The target is a DUF1840 domain-containing protein from Vibrio.

Target sequence: MLVIFSCKNHASVIMFGDIAQEMIRMMGHSGTVPSAILSPNIPEALEKLKSALENEKIQYLNNIETHEEDEGSEQPVSIFIRAYPLLELLNSAAEGECDVMWDTL

Starting antibody Fv, with each chain numbered sequentially: VH: QVQLVQSGAEVKKPGASVKVSCKAFGYTFTRHVMHWVRQAPGQGLEWVGWIGDKKDITNYAQKFQGRVTMTRDTSISTAYMELSRLRSDDTAVYYCARDRTEDDEEEIWGQGTMVTVSS VL: DIQMTQSPSSVSASVGDRVTIACRASEKIGTRVNWYQQRPGKAPQLLIYKASNLQSGVPSRFSGSGSGTDFTLTINSLQPEDFATYYCQQEYDLKLTFGGGTKLEIK

All structures and binding effects here are computed, not measured.

## Mutant 1

What happens when the starting design takes VL R32H and VL E91M?

The pair is computed to be highly unfavorable. Originally, both residues lie against target F16, and VL R32 also touches target I19 and forms a salt bridge with D18. The mutant cannot be placed reliably. Losing the bridge may matter, but either mutation could be responsible.

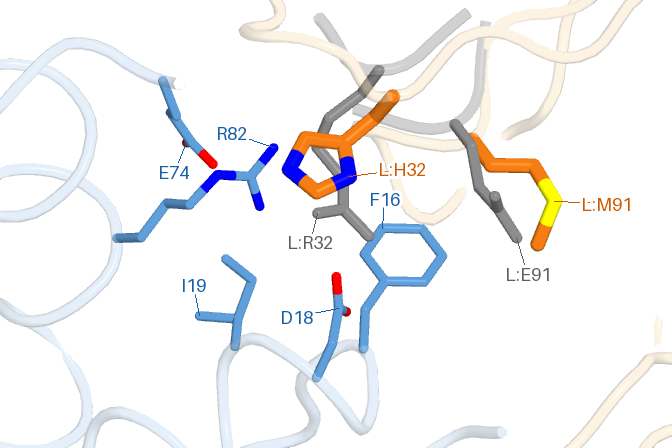
VL R32H and E91M laid onto the earlier pose near target F16, D18 and I19, with old side chains gray, new ones orange and target residues blue. Dashes in these pictures mark polar contacts in a single prediction; some don't hold up in repeat predictions, and the text doesn't count them.

## Mutant 2

How does the starting design respond to VH W50M with VL Y92W?

A much weaker binder is expected. VH W50 normally covers target L2 and L105, while VL Y92 hydrogen-bonds to target S78 and rests against R82. No dependable pose emerges, though the pair removes both a broad ring and a hydrogen-bonding hydroxyl.

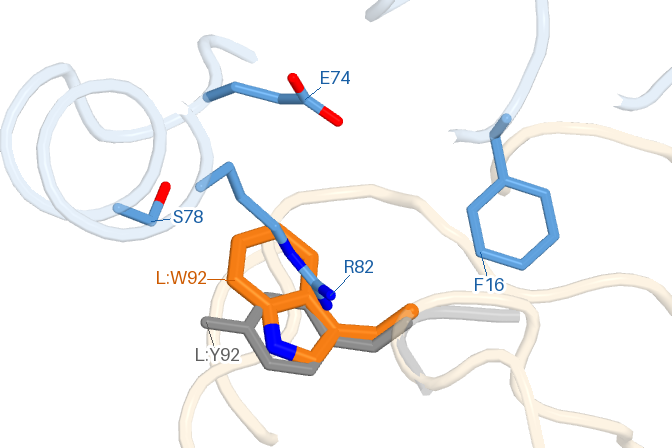
VL Y92W near target F16, S78 and R82.

## Mutant 3

What does VH K54H do to the starting design?

It is computed to be neutral and is not kept. Histidine gives up the salt bridge to target D103 and a hydrogen bond to T104, but touches target I4 and retains the backbone hydrogen bond with L105. The new packing may offset the lost polar contacts.

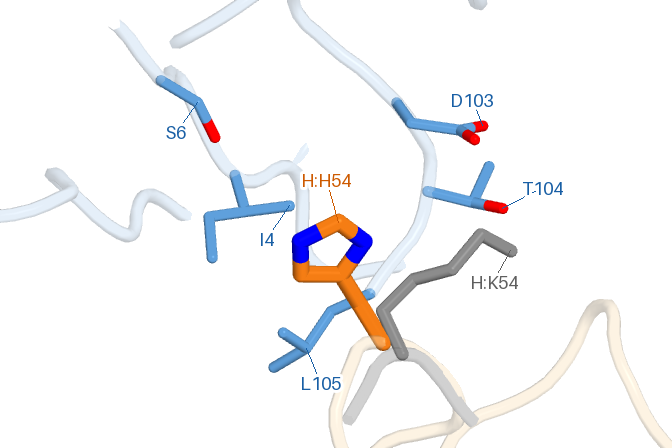
VH K54H near target I4, D103 and L105.

## Mutant 4

How does VH W50V fare alone?

This mutant is expected to be a far weaker binder than the start, and its position on the target is uncertain. Valine is probably too small to span target L2 and L105 as the tryptophan ring does.

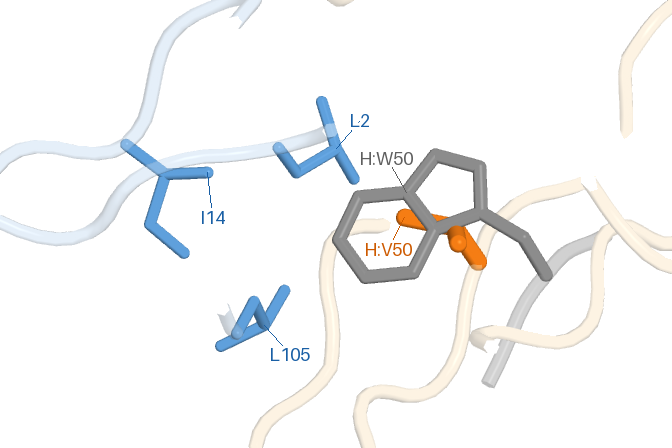
VH W50V near target L2, I14 and L105.

## Mutant 5

What follows from combining VH K54R and VL R32S?

Relative to the start, the combination is computed to be very unfavorable, with no reliable pose. VH R54 keeps a positive charge, whereas VL S32 lacks the charge and reach that served target D18, F16 and I19. That makes the VL mutation the likelier cause, although it is not isolated.

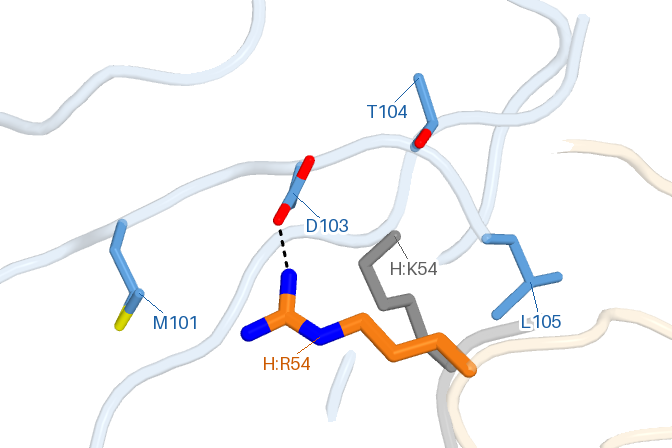
VH K54R near target D103, T104 and L105.

## Mutant 6

What is the effect of VH E102S in CDR-H3?

It is computed to be favorable, and this mutant becomes the working design. The glutamate's hydrogen bond to target Q21 disappears, and serine finds no lasting partner. Elsewhere, VH R31 and K54 gain packing against target T104, and VH K55 against target L105. The benefit may therefore come indirectly, from a shift in how the antibody sits.

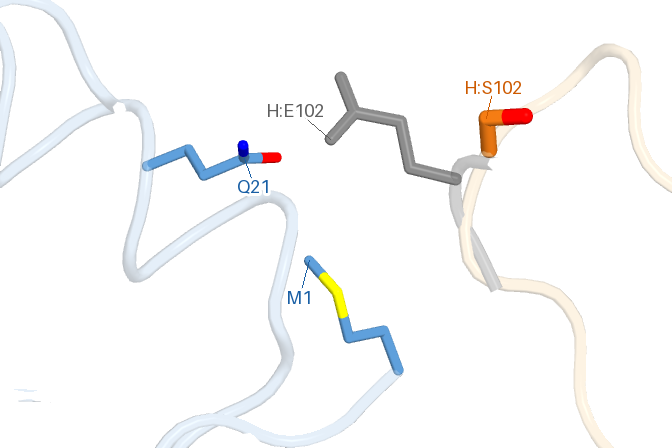
VH E102S near target M1 and Q21.

## Mutant 7

How does the working design respond to VH G52Y?

It is expected to become a much weaker binder. The CDR-H2 glycine only grazes target L105, and the tyrosine mutant has no trustworthy pose. A large ring probably cannot fit where this loop meets the target's C-terminus.

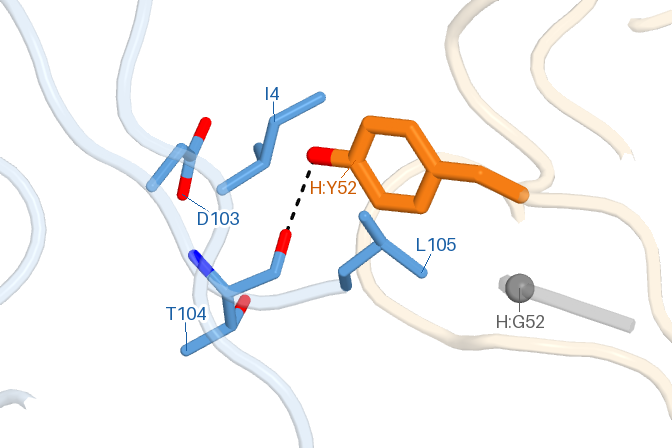
VH G52Y near target I4, T104 and L105.

## Mutant 8

What does VH K54H do with VH S102 in place?

Here it is computed to be strongly unfavorable. Histidine again touches target I4 and L105 and gives up the bonds to D103 and T104, but now the backbone bond to L105 goes too. VH T30 and R31 also lose contacts with target T104, and VH K55 with target I4. A mutation that is neutral in one background can be costly in another.

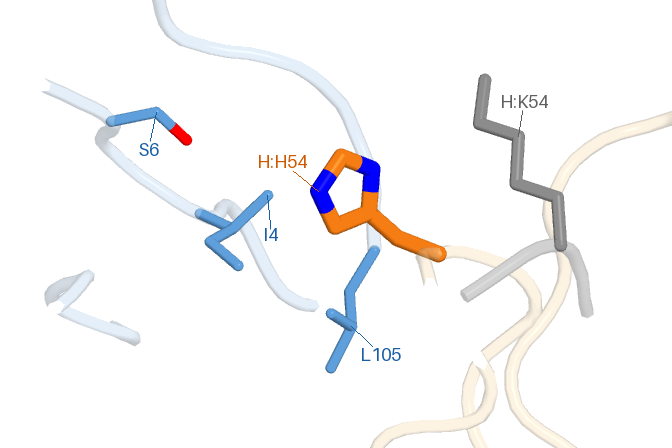
VH K54H near target I4, S6 and L105, with the old binder laid onto the new pose.

## Mutant 9

What comes of pairing VH V33Y with VH K55G?

The expected result is a far weaker binder. In the working design, VH V33 touches target L2 and L105, while VH K55 touches target I4 and bonds to the L105 backbone. Crowding by tyrosine or loosening by glycine is plausible, but there is no dependable pose to distinguish them.

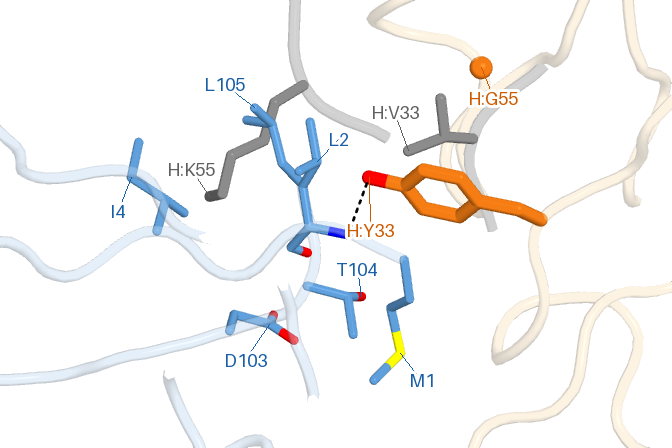
VH V33Y and K55G near target L2, I4 and L105.

## Mutant 10

How do VH R31Y and VH D53I fare together?

A stronger binder is expected, and both join the working design. VH Y31 loses the arginine's contact with target T104, and VH I53 keeps the backbone bond to target L105. VH T30, V33 and K54 also shed contacts, so the contacts do not explain the gain, and neither mutation can be credited alone.

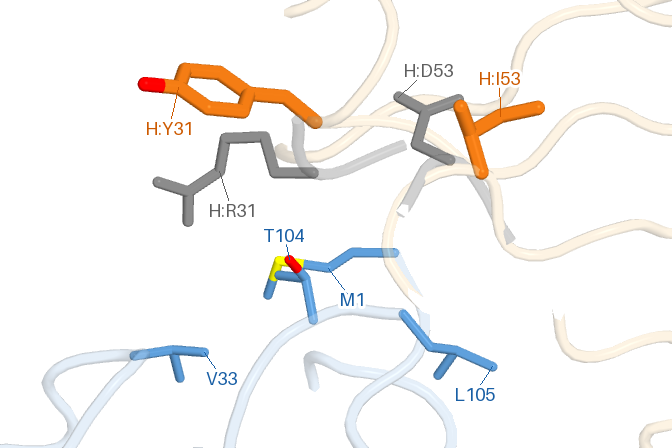
VH R31Y and D53I near target M1, T104 and L105.

## Mutant 11

What happens with VH I53D and VH K55R?

The pair is computed to be unfavorable. Both positions keep their backbone bonds to target L105. Arginine preserves the salt bridge that VH K55 now makes with target D103, though its packing moves from D103 to I4. VH Y31 and V33 even gain contacts, leaving the decline unexplained.

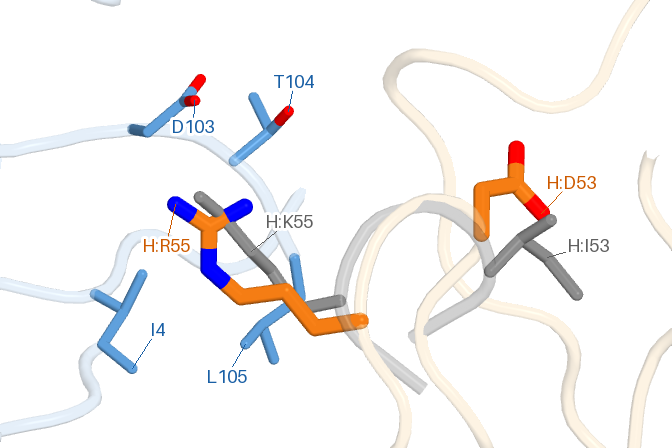
VH K55R and I53D near target I4, D103 and L105.

## Mutant 12

What is the effect of VH K55N with VL K50A?

This mutant is expected to be a weaker binder. VH N55 only brushes the target, losing the salt bridge to target D103 and the backbone bond to L105. VL A50 loses the bridge to target D18. Both acidic sites plausibly prefer a positive partner, but their contributions are not separated.

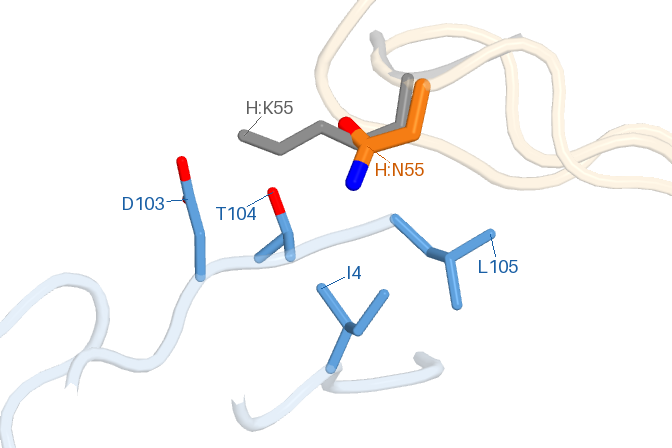
VH K55N near target I4, D103 and L105.

## Mutant 13

How does VL L96W in CDR-L3 affect the working design?

The mutation is computed to be highly unfavorable. Leucine sits against target F16, whereas tryptophan holds no steady contact, and VH D99 loses its hydrogen bond to the target M1 backbone. The larger ring may disturb the fit across both antibody chains.

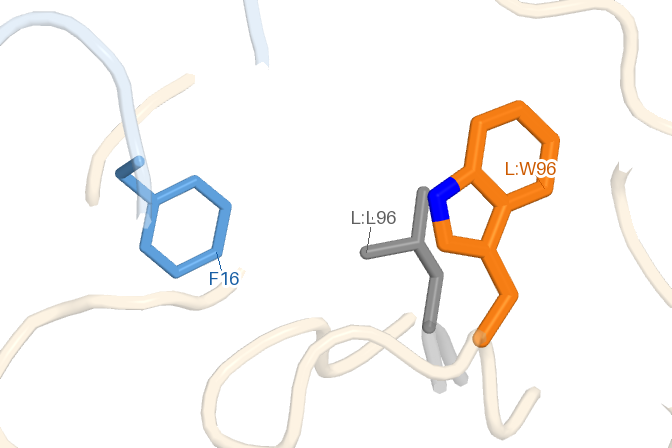
VL L96W near target F16.

## Mutant 14

What follows from VH I53F with VL Y92D?

A much weaker binder is expected, with no reliable placement. Beforehand, VH I53 bonds to the target L105 backbone and VL Y92 engages target S78 and R82. Aspartate might seem suited to an arginine, but it removes the ring that lay against it. Both mutants that replace VL Y92 fare badly, though each carries another mutation.

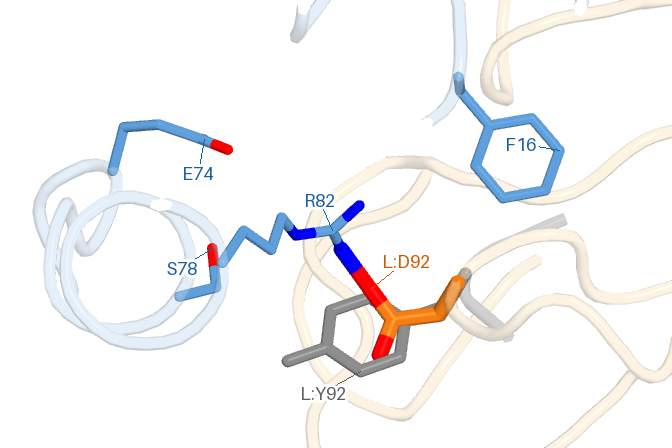
VL Y92D near target F16, S78 and R82.

## Mutant 15

What do VH D99V and VL E91L do together?

They are computed to be very unfavorable. Valine cannot make the aspartate's hydrogen bond to the target M1 backbone, and VH R100 and T101 lose their hold on M1 too. VL L91, although more hydrophobic than glutamate, scarcely reaches target F16. New CDR-H3 contacts with target F16 and D18 apparently do not compensate.

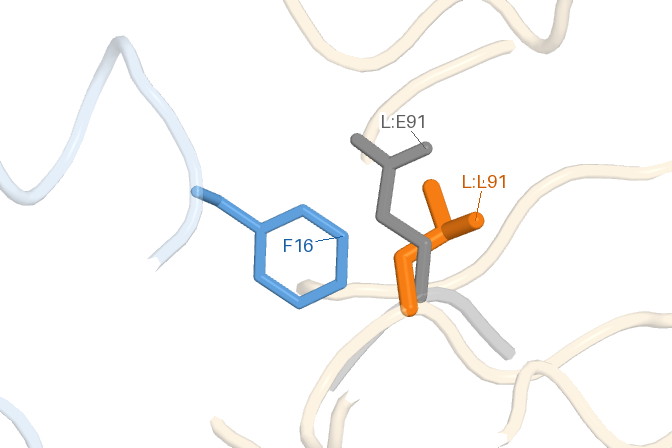
VL E91L near target F16.

## Mutant 16

How does the working design respond to VH G52A and VH T101I?

The mutant is expected to be a far weaker binder. Alanine gains packing against target L105, but VH I53, K54 and K55 all lose their backbone bonds to that residue. Even a methyl group may push the target's terminus out of the loop. VH I101 also has less contact with target M1 than threonine did, so the cause may be shared.

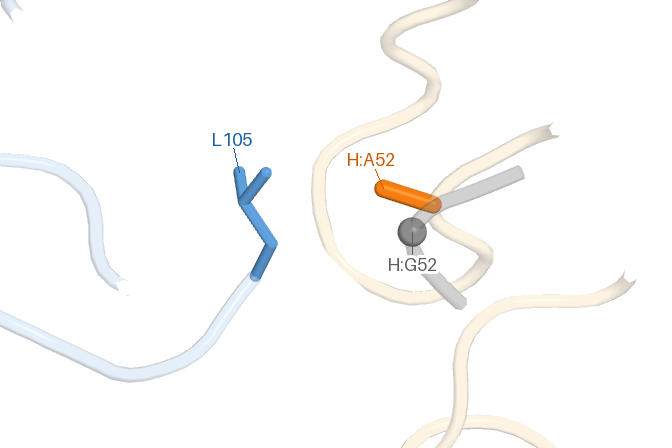
VH G52A near target L105.

## Mutant 17

What comes of combining VH S102P and VL T31Y?

The combination is computed to be favorable, and both enter the working design. Proline rests against target M1, where serine had no steady partner. In CDR-L1, tyrosine trades the threonine's contact with target E71 for packing and a hydrogen bond with Q75. Either new interaction could account for the gain.

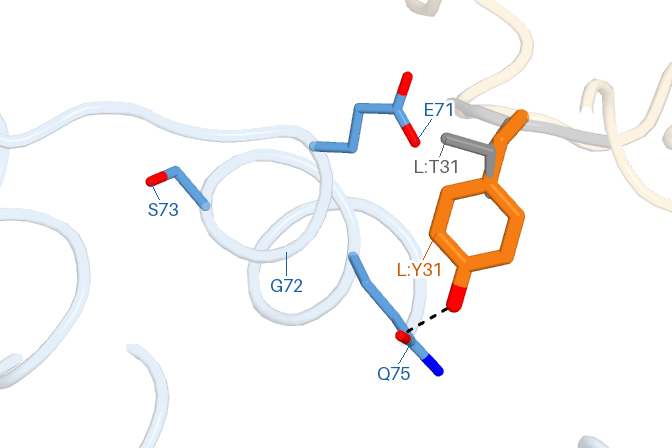
VL T31Y near target E71, G72 and Q75.

## Mutant 18

What is the effect of VH V33W?

It is computed to be strongly unfavorable. Tryptophan keeps the valine's contact with target L2 and adds one with M1, so the contacts alone do not explain the loss. Limited room is a possible reason, consistent with the mutant containing VH V33Y.

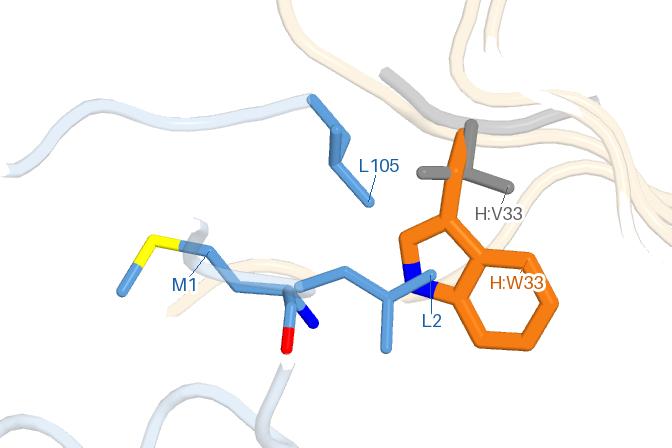
VH V33W near target M1, L2 and L105.

## The resulting design

Mutant 17 ranks best overall and is expected to be a much stronger binder than the start. It carries VH R31Y, D53I and E102P (by way of serine), plus VL T31Y.

Its sequence: VH: QVQLVQSGAEVKKPGASVKVSCKAFGYTFTYHVMHWVRQAPGQGLEWVGWIGIKKDITNYAQKFQGRVTMTRDTSISTAYMELSRLRSDDTAVYYCARDRTPDDEEEIWGQGTMVTVSS VL: DIQMTQSPSSVSASVGDRVTIACRASEKIGYRVNWYQQRPGKAPQLLIYKASNLQSGVPSRFSGSGSGTDFTLTINSLQPEDFATYYCQQEYDLKLTFGGGTKLEIK

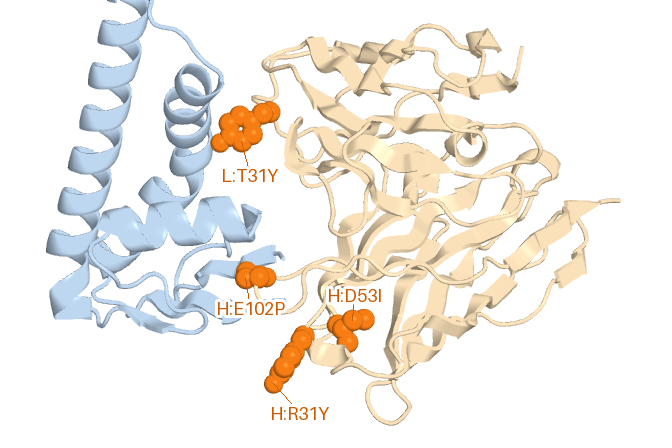
The whole final complex, with the target pale blue, the binder pale orange and side chains that differ from the start as orange spheres.

## What this target wants

The predictions favor a binder that holds both ends of the target chain. At the C-terminus, the backbone of VH 53 to 55 hydrogen-bonds to target L105, with glycine at VH 52 apparently leaving room and lysines at VH 54 and 55 pairing with target D103. The broad ring of VH W50 spans target L2, I14 and L105, and the compact VH V33 also meets target L2. At the N-terminus, the VH D99 side chain and VH R100 backbone bond to target M1, while VH P102 lies against it.

On the VL side, the favored design surrounds target F16 with VL R32, E91, L94 and L96, and offers target D18 the positive charges of VL R32 and K50. Tyrosines at VL 31 and 92 meet target Q75 and R82, respectively. Many of these preferences rest on paired mutations or modelled contacts alone.

Single mutations give the clearest warnings: the predictions disfavor shrinking VH W50 to valine, placing large aromatics at VH 33, VH 52 or VL 96, and using histidine at VH 54 alongside VH S102. Added packing appears to be a poor trade when it costs the backbone hydrogen bonds at the target's termini.